User: The target is a serine/threonine kinase with WD-40 repeats from Oscillatoriophycideae, possibly just one domain: MVISADGKTLVSGSGDNTIKVWNLATGELLRTLNGHSSYVSSVSISADRNTIVSGSGDNTIKVWSLATGKLLRILNGHSDWVNSVAISADGKTIVSGSRDTRIKVWRLKQREFDQEDQDRISSPLATIDKSEI
The starting binder is this nanobody: QVQLVESGGGLVQAGGSLRLSCAASGSIGRILNMGWYRQAPGKQRELVATINIDGIIVYADSVKGRFTISRDNAKNTVYLQMNSLKPEDTAVYYCRHLILTGERIRQYWGQGTQVTVSS

Predicted structure:
């Protein structure tokens, strides 16, 4: 689980393959993010609180709007469970670790508005074998 | 396996006081939020008072100034002191905890305790 930079929002993976977003002060459930088809192993939130990143046993990383709960990106490339994700403070670089023995680095480009392709898939910038670190 | 046990409910006259207690037992992880909710007949369950891990307290406007939430972290117990009770406070009062166990957040609810305020 992760807490937003302003300390007001809590984000966690749930056993039902969803991501839950909570108000930290009241404990109110604000959003449930659906889309993963397996366990959500790791979540991260950008410092500007715009973006949630999730890694899952469905071998994908998903990028979500915190404000709307909308799925923004699907990052495919791992061939096994994504155990760990982190997002940079500027919200533009994602790092992921997987049981496929790889670490991948992803760069999120600013998107033009496209109502037909809201979850465009991105390729990683770099892949690092964990055994070489 | 976390169980919440409420106590302290009952029948009281308007203007009176009650103190509710909720003790958590079992394999308790890190408690992120504790609180009291109530449900009157025919109404939706509503928040009464909550206290989070950082000690931030929130009250419903209808109880502010009359109810006080407190906790004893050593006993995993949360309390609700209810003063100046009104007939509209009549409800089943539920304790709820948000608990972090490993990487998962789970809600736990008590069975509820009846509070009845007679005029």
Where do they meet?

Advisor: The target offers strand residues L10, S12, W22 and G27, a loop at L24, A25 and T26, and nearby M1. The nanobody's CDR3 lies against the strands, while its N33, N52 and R96 hydrogen-bond to the backbone of target A25, L24 and G27, respectively. Numbering is sequential along each chain, with no antibody scheme. All structures and outcomes here are computed, not measured in an assay.

User: In which direction does R104Y push binding?

Advisor: Nowhere much; predicted binding stays put. In CDR3, R104 grazes target G13, S14, G15 and Y39. Tyrosine rests more fully against the first three, to no clear benefit, so the starting design remains the running best.

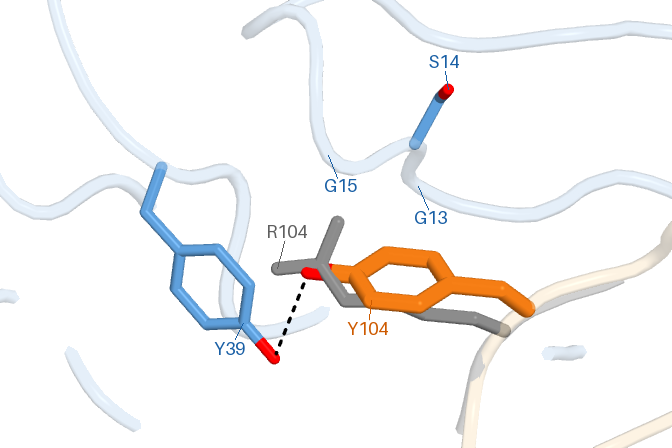
R104Y beside target G13, S14, G15 and Y39, with the old side chain gray, the new one orange and target residues blue. Dashes in these pictures mark polar contacts in a single prediction; the text counts only contacts that most of the models share.

User: How does R96L/L98D fare against the running best?

Advisor: It is predicted to fare worse. In CDR3, R96 bonds to the target's G27 backbone, and L98 lies against target W22 and G27. The mutant has no reliable pose, but leucine cannot make that side-chain bond, and aspartate puts charge beside an aromatic ring. Either could be responsible.

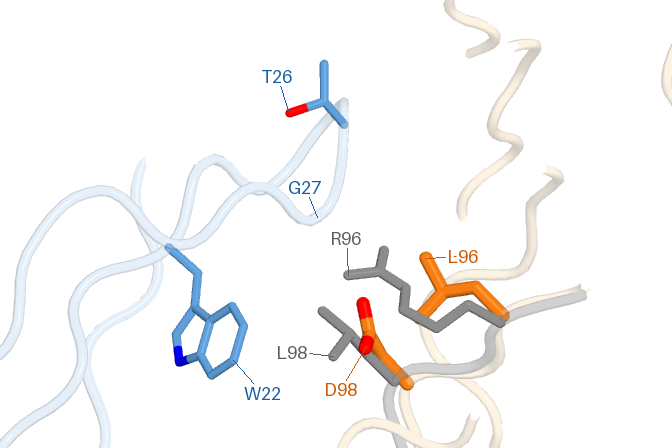
R96L/L98D laid onto the earlier pose, near target W22, T26 and G27.

User: What consequence does N33G have?

Advisor: Predicted binding becomes weaker. N33 in CDR1 bonds to the target's A25 backbone and touches its G27. Glycine has no side chain to do either and may loosen the loop, though the mutant's placement is uncertain.

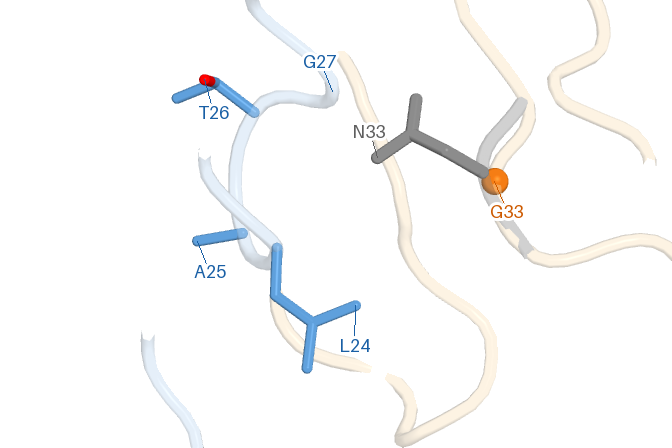
N33G laid onto the earlier pose, beside target L24 through G27.

User: Does L100F/R104E make the nanobody bind better?

Advisor: Yes, predicted binding goes up, and this becomes the running best. In CDR3, F100 touches target M1 as leucine did. Where arginine made only glancing contact, E104 hydrogen-bonds to target S14 and the G15 backbone. A carboxylate plausibly suits those hydroxyl and amide donors, but neither replacement can be credited alone.

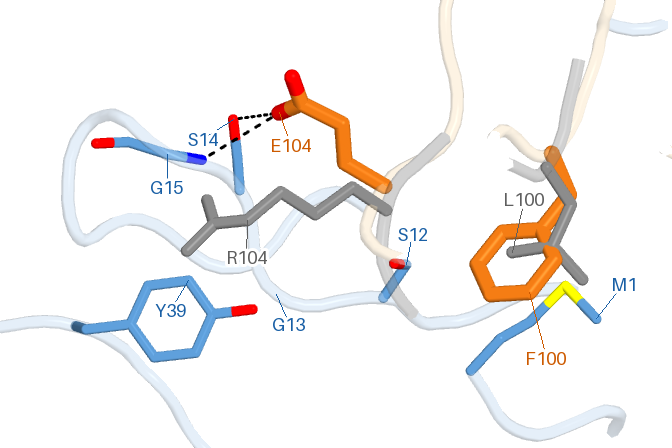
L100F/R104E with target M1, S14, G15 and their neighbors.

User: Which way does I105V move binding?

Advisor: Upward in the prediction, so V105 joins the running best. This CDR3 residue keeps isoleucine's contacts with target L10, S12 and W22 but gives up M1, and binder L98 leaves target G27. The smaller side chain may fit more easily; the contacts alone do not explain the gain.

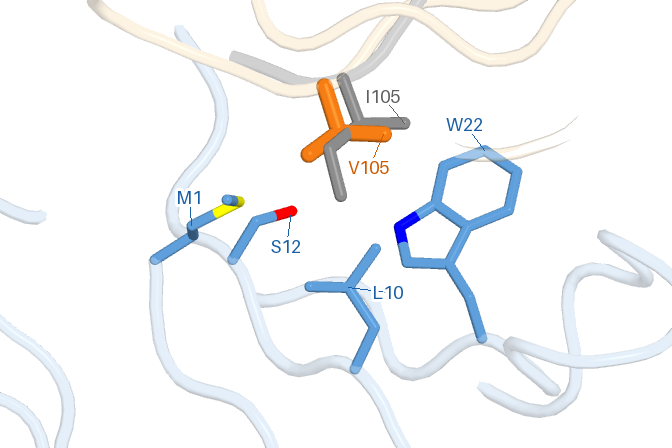
I105V among target M1, L10, S12 and W22.

User: How does L98Y compare with the running best?

Advisor: It is predicted to fare far worse. Binder L98 sits against target W22, and the mutant cannot be placed with confidence. Tyrosine may be too bulky or too polar for that space.

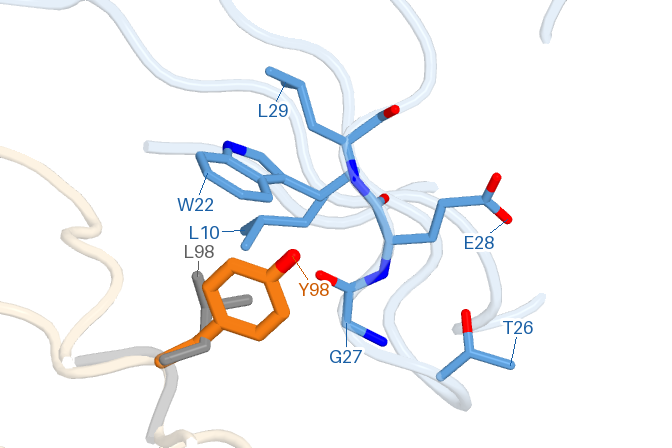
L98Y laid onto the earlier pose, near target L10, W22 and G27.

User: What does L32A/N52R do to binding?

Advisor: Computed binding becomes much weaker. L32 in CDR1 touches target M1, while N52 in CDR2 bonds to the target's L24 backbone and touches its A25. No dependable pose emerges. Alanine removes nonpolar surface and arginine may crowd the target loop, but their effects cannot be separated.

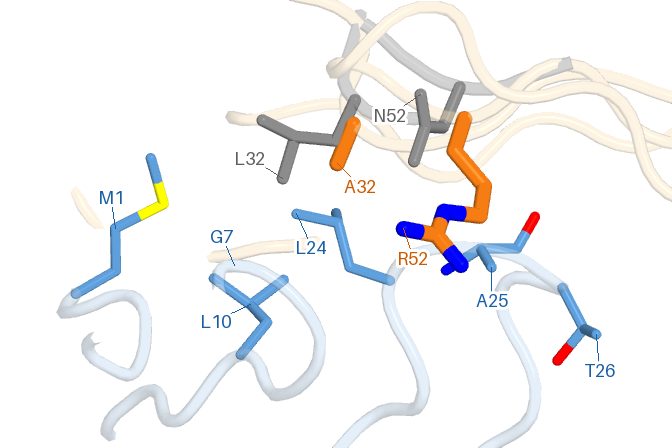
L32A/N52R laid onto the earlier pose, near target M1, L24 and A25.

User: Does E103R improve binding?

Advisor: No, predicted binding stays about the same, and the running best stands. E103 in CDR3 skims target G13 and Y39; R103 bonds to Y39 through its own backbone, while binder E104 loses its bond to target S14. The gain and loss may cancel.

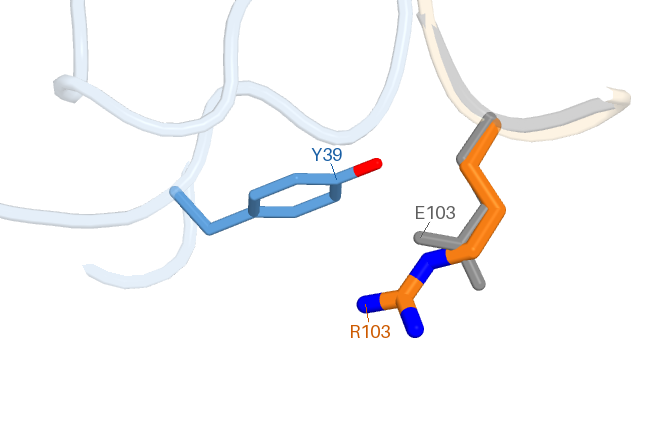
E103R beside target Y39.

User: In which direction does N52S/D54L push binding?

Advisor: Upward, as modelled, and both enter the running best. In CDR2, S52 rests on target L24, giving up asparagine's backbone bond there and its contact with target A25. D54 had no consistent partner, whereas L54 reaches target G7 and L24. Covering that leucine with a nonpolar side chain may help, although the replacements arrive together. Elsewhere, binder L32 moves from target M1 to L10, and target G27 gains binder L98 while losing N33.

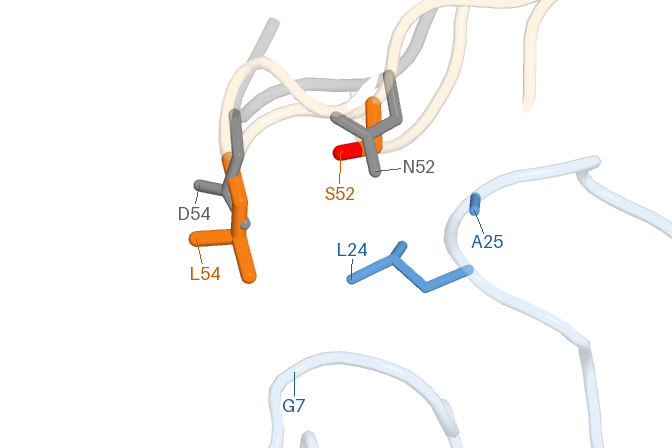
N52S/D54L beside target G7, L24 and A25.

User: How does V105P fare?

Advisor: About equally in the prediction, so valine stays. Proline keeps target S12 and W22 but loses L10. Other contacts shuffle, with binder L32 returning to target M1. A compact nonpolar ring appears to be an acceptable stand-in for valine.

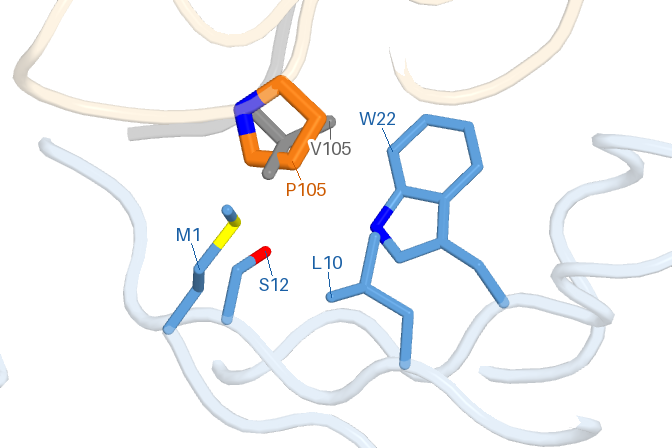
V105P among target M1, L10, S12 and W22.

User: What is the consequence of T50N/I56Y?

Advisor: Predicted binding weakens. In CDR2, N50 preserves threonine's bond to the target's A25 backbone and contact with its T26. Y56 leans on target G7, which isoleucine only brushed. However, binder N33 loses its bond to target A25, suggesting that one or both replacements disturb the fit along this loop.

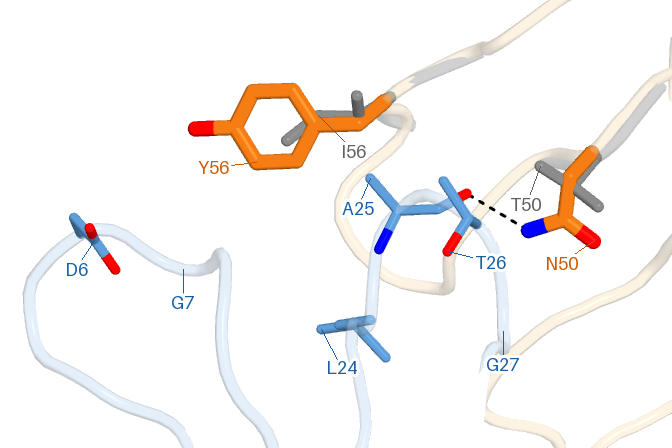
T50N/I56Y near target G7, A25 and T26.

User: Does E103V/V105R bind the target better?

Advisor: No, it is predicted to bind far worse, with no trustworthy pose. Binder E103 hardly meets the target, while V105 nestles against target L10, S12 and W22. A long, charged arginine on that largely nonpolar patch is the likelier cause, though it is not tested alone.

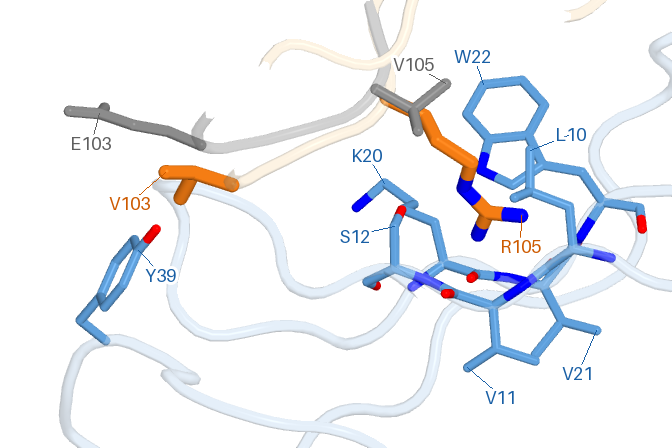
E103V/V105R laid onto the earlier pose, near target L10, S12, W22 and Y39.

User: Which way does S52N/E103D send binding?

Advisor: Downward, by prediction. N52 keeps contact with target L24 and restores the bond to its backbone, while D103 still skims target G13 but no longer Y39. These contacts do not explain the decline; an extra hydrogen bond is no guarantee of improvement.

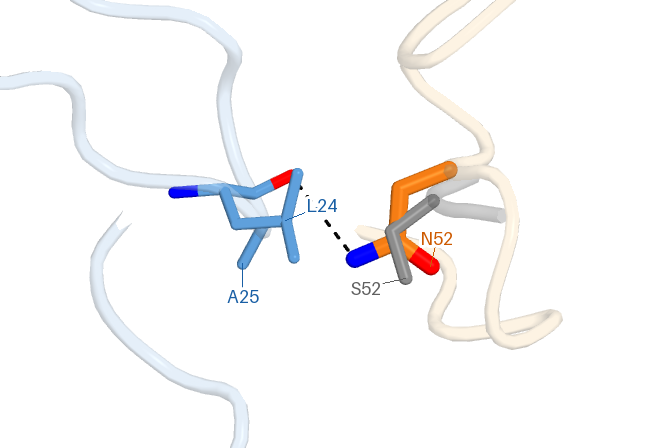
S52N beside target L24 and A25.

User: How does F100Y/E103T do against the running best?

Advisor: It is predicted to do about equally, and neither replacement is kept. Y100 lies against target M1 like phenylalanine, and T103 grazes target G13 and Y39 like glutamate. The added ring hydroxyl and the lost charge seem tolerated together.

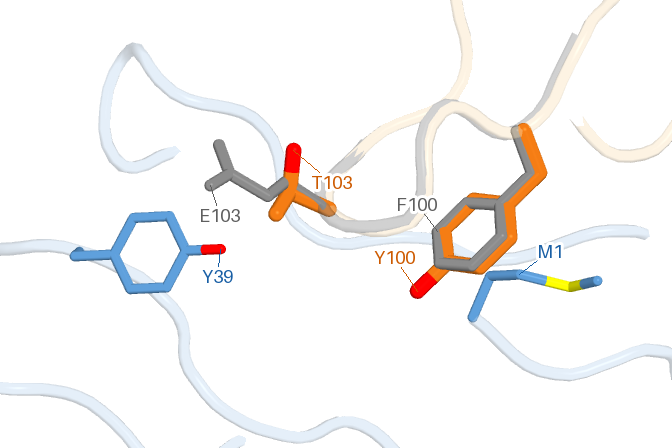
F100Y/E103T with target M1 and Y39.

User: What effect does V105I have?

Advisor: Modelled binding becomes weaker. Valine meets target L10, S12 and W22, whereas isoleucine meets W22 and G27 in a shifted pose. Binder L32, L54 and L98 find new contacts, but N33 and framework Y37 lose their bonds to the backbone of target L24, A25 and T26. One extra carbon may be enough to unseat the nanobody, consistent with I105V.

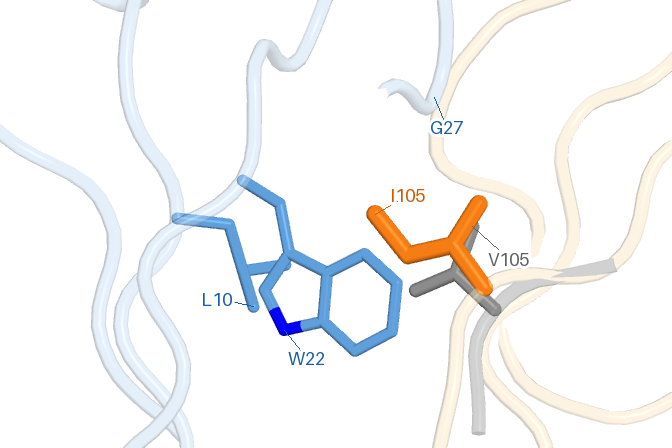
V105I with the old binder laid onto the new pose, near target L10, W22 and G27.

User: Does R96S/E104L strengthen binding?

Advisor: No, predicted binding is far worse. S96 has no consistent contact where arginine bonded to target G27, and binder L98 also loses that glycine. L104 touches target S14 but cannot reproduce glutamate's bonds to S14 and G15. Polar links disappear at both positions, so either may contribute.

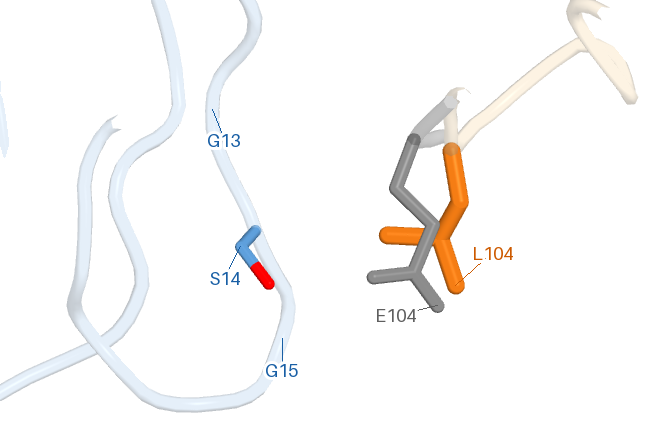
E104L beside target G13, S14 and G15.

User: In which direction does S52L/R96L push binding?

Advisor: Sharply downward in the prediction. L52 adds target A25 to serine's contact with L24, but L96 only brushes target T26 and G27, without arginine's bond. Binder L47 and T50 also lose their hold on the target loop. Every mutant lacking R96 does worse, which suggests it is an anchor, although each carries a second replacement.

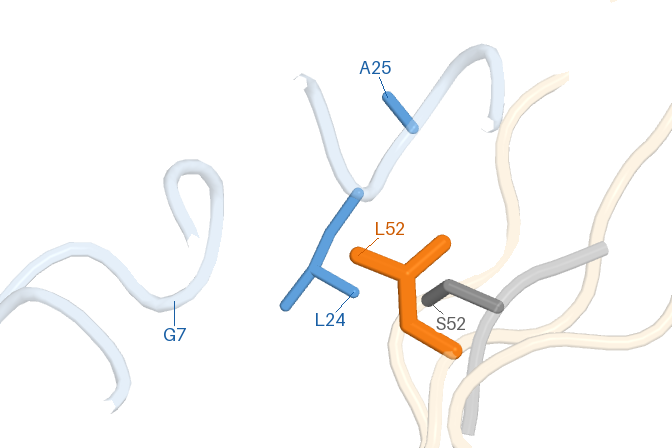
S52L beside target G7, L24 and A25.

User: Which design is best overall?

Advisor: N52S/D54L/L100F/R104E/I105V, which is predicted to bind far better than the start, with moderate confidence in its interface. Its sequence is: QVQLVESGGGLVQAGGSLRLSCAASGSIGRILNMGWYRQAPGKQRELVATISILGIIVYADSVKGRFTISRDNAKNTVYLQMNSLKPEDTAVYYCRHLIFTGEEVRQYWGQGTQVTVSS

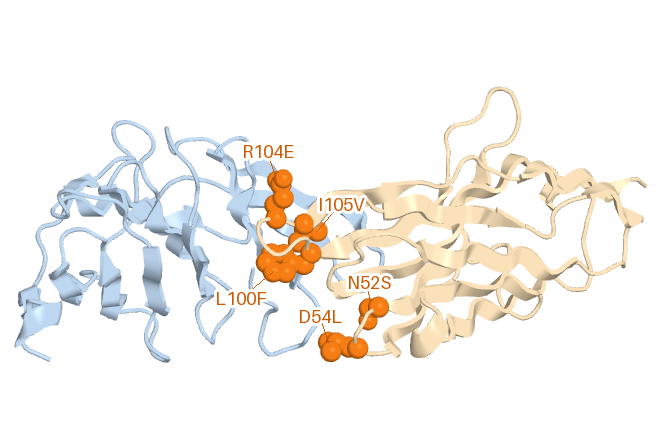
The final complex, with the target pale blue, the binder pale orange and side chains that differ from the start as orange spheres.

User: What does this target want from a binder?

Advisor: The predictions favor polar side chains that bond to the target's backbone from L24 to G27, here binder N33, Y37, T50 and R96, with L47 and V58 resting alongside. They also favor closely fitted nonpolar residues: leucine at binder position 98 against target W22, and compact valine at 105 against target L10, S12 and W22, with proline about as good.

Two further preferences rest on paired replacements. One is small S52 with nonpolar L54 around target L24. The other is an aromatic residue at binder position 100 on target M1, with E104 accepting hydrogen bonds from target S14 and G15. Binder position 103 seems more permissive.

The predictions argue against glycine at binder position 33, tyrosine at 98 and isoleucine at 105. Less directly, they disfavor losing R96, putting charge at 98 or 105, and enlarging residue 52. New contacts do not appear to make up for disrupting the bonds that binder N33, T50 and R96 form with the target's backbone.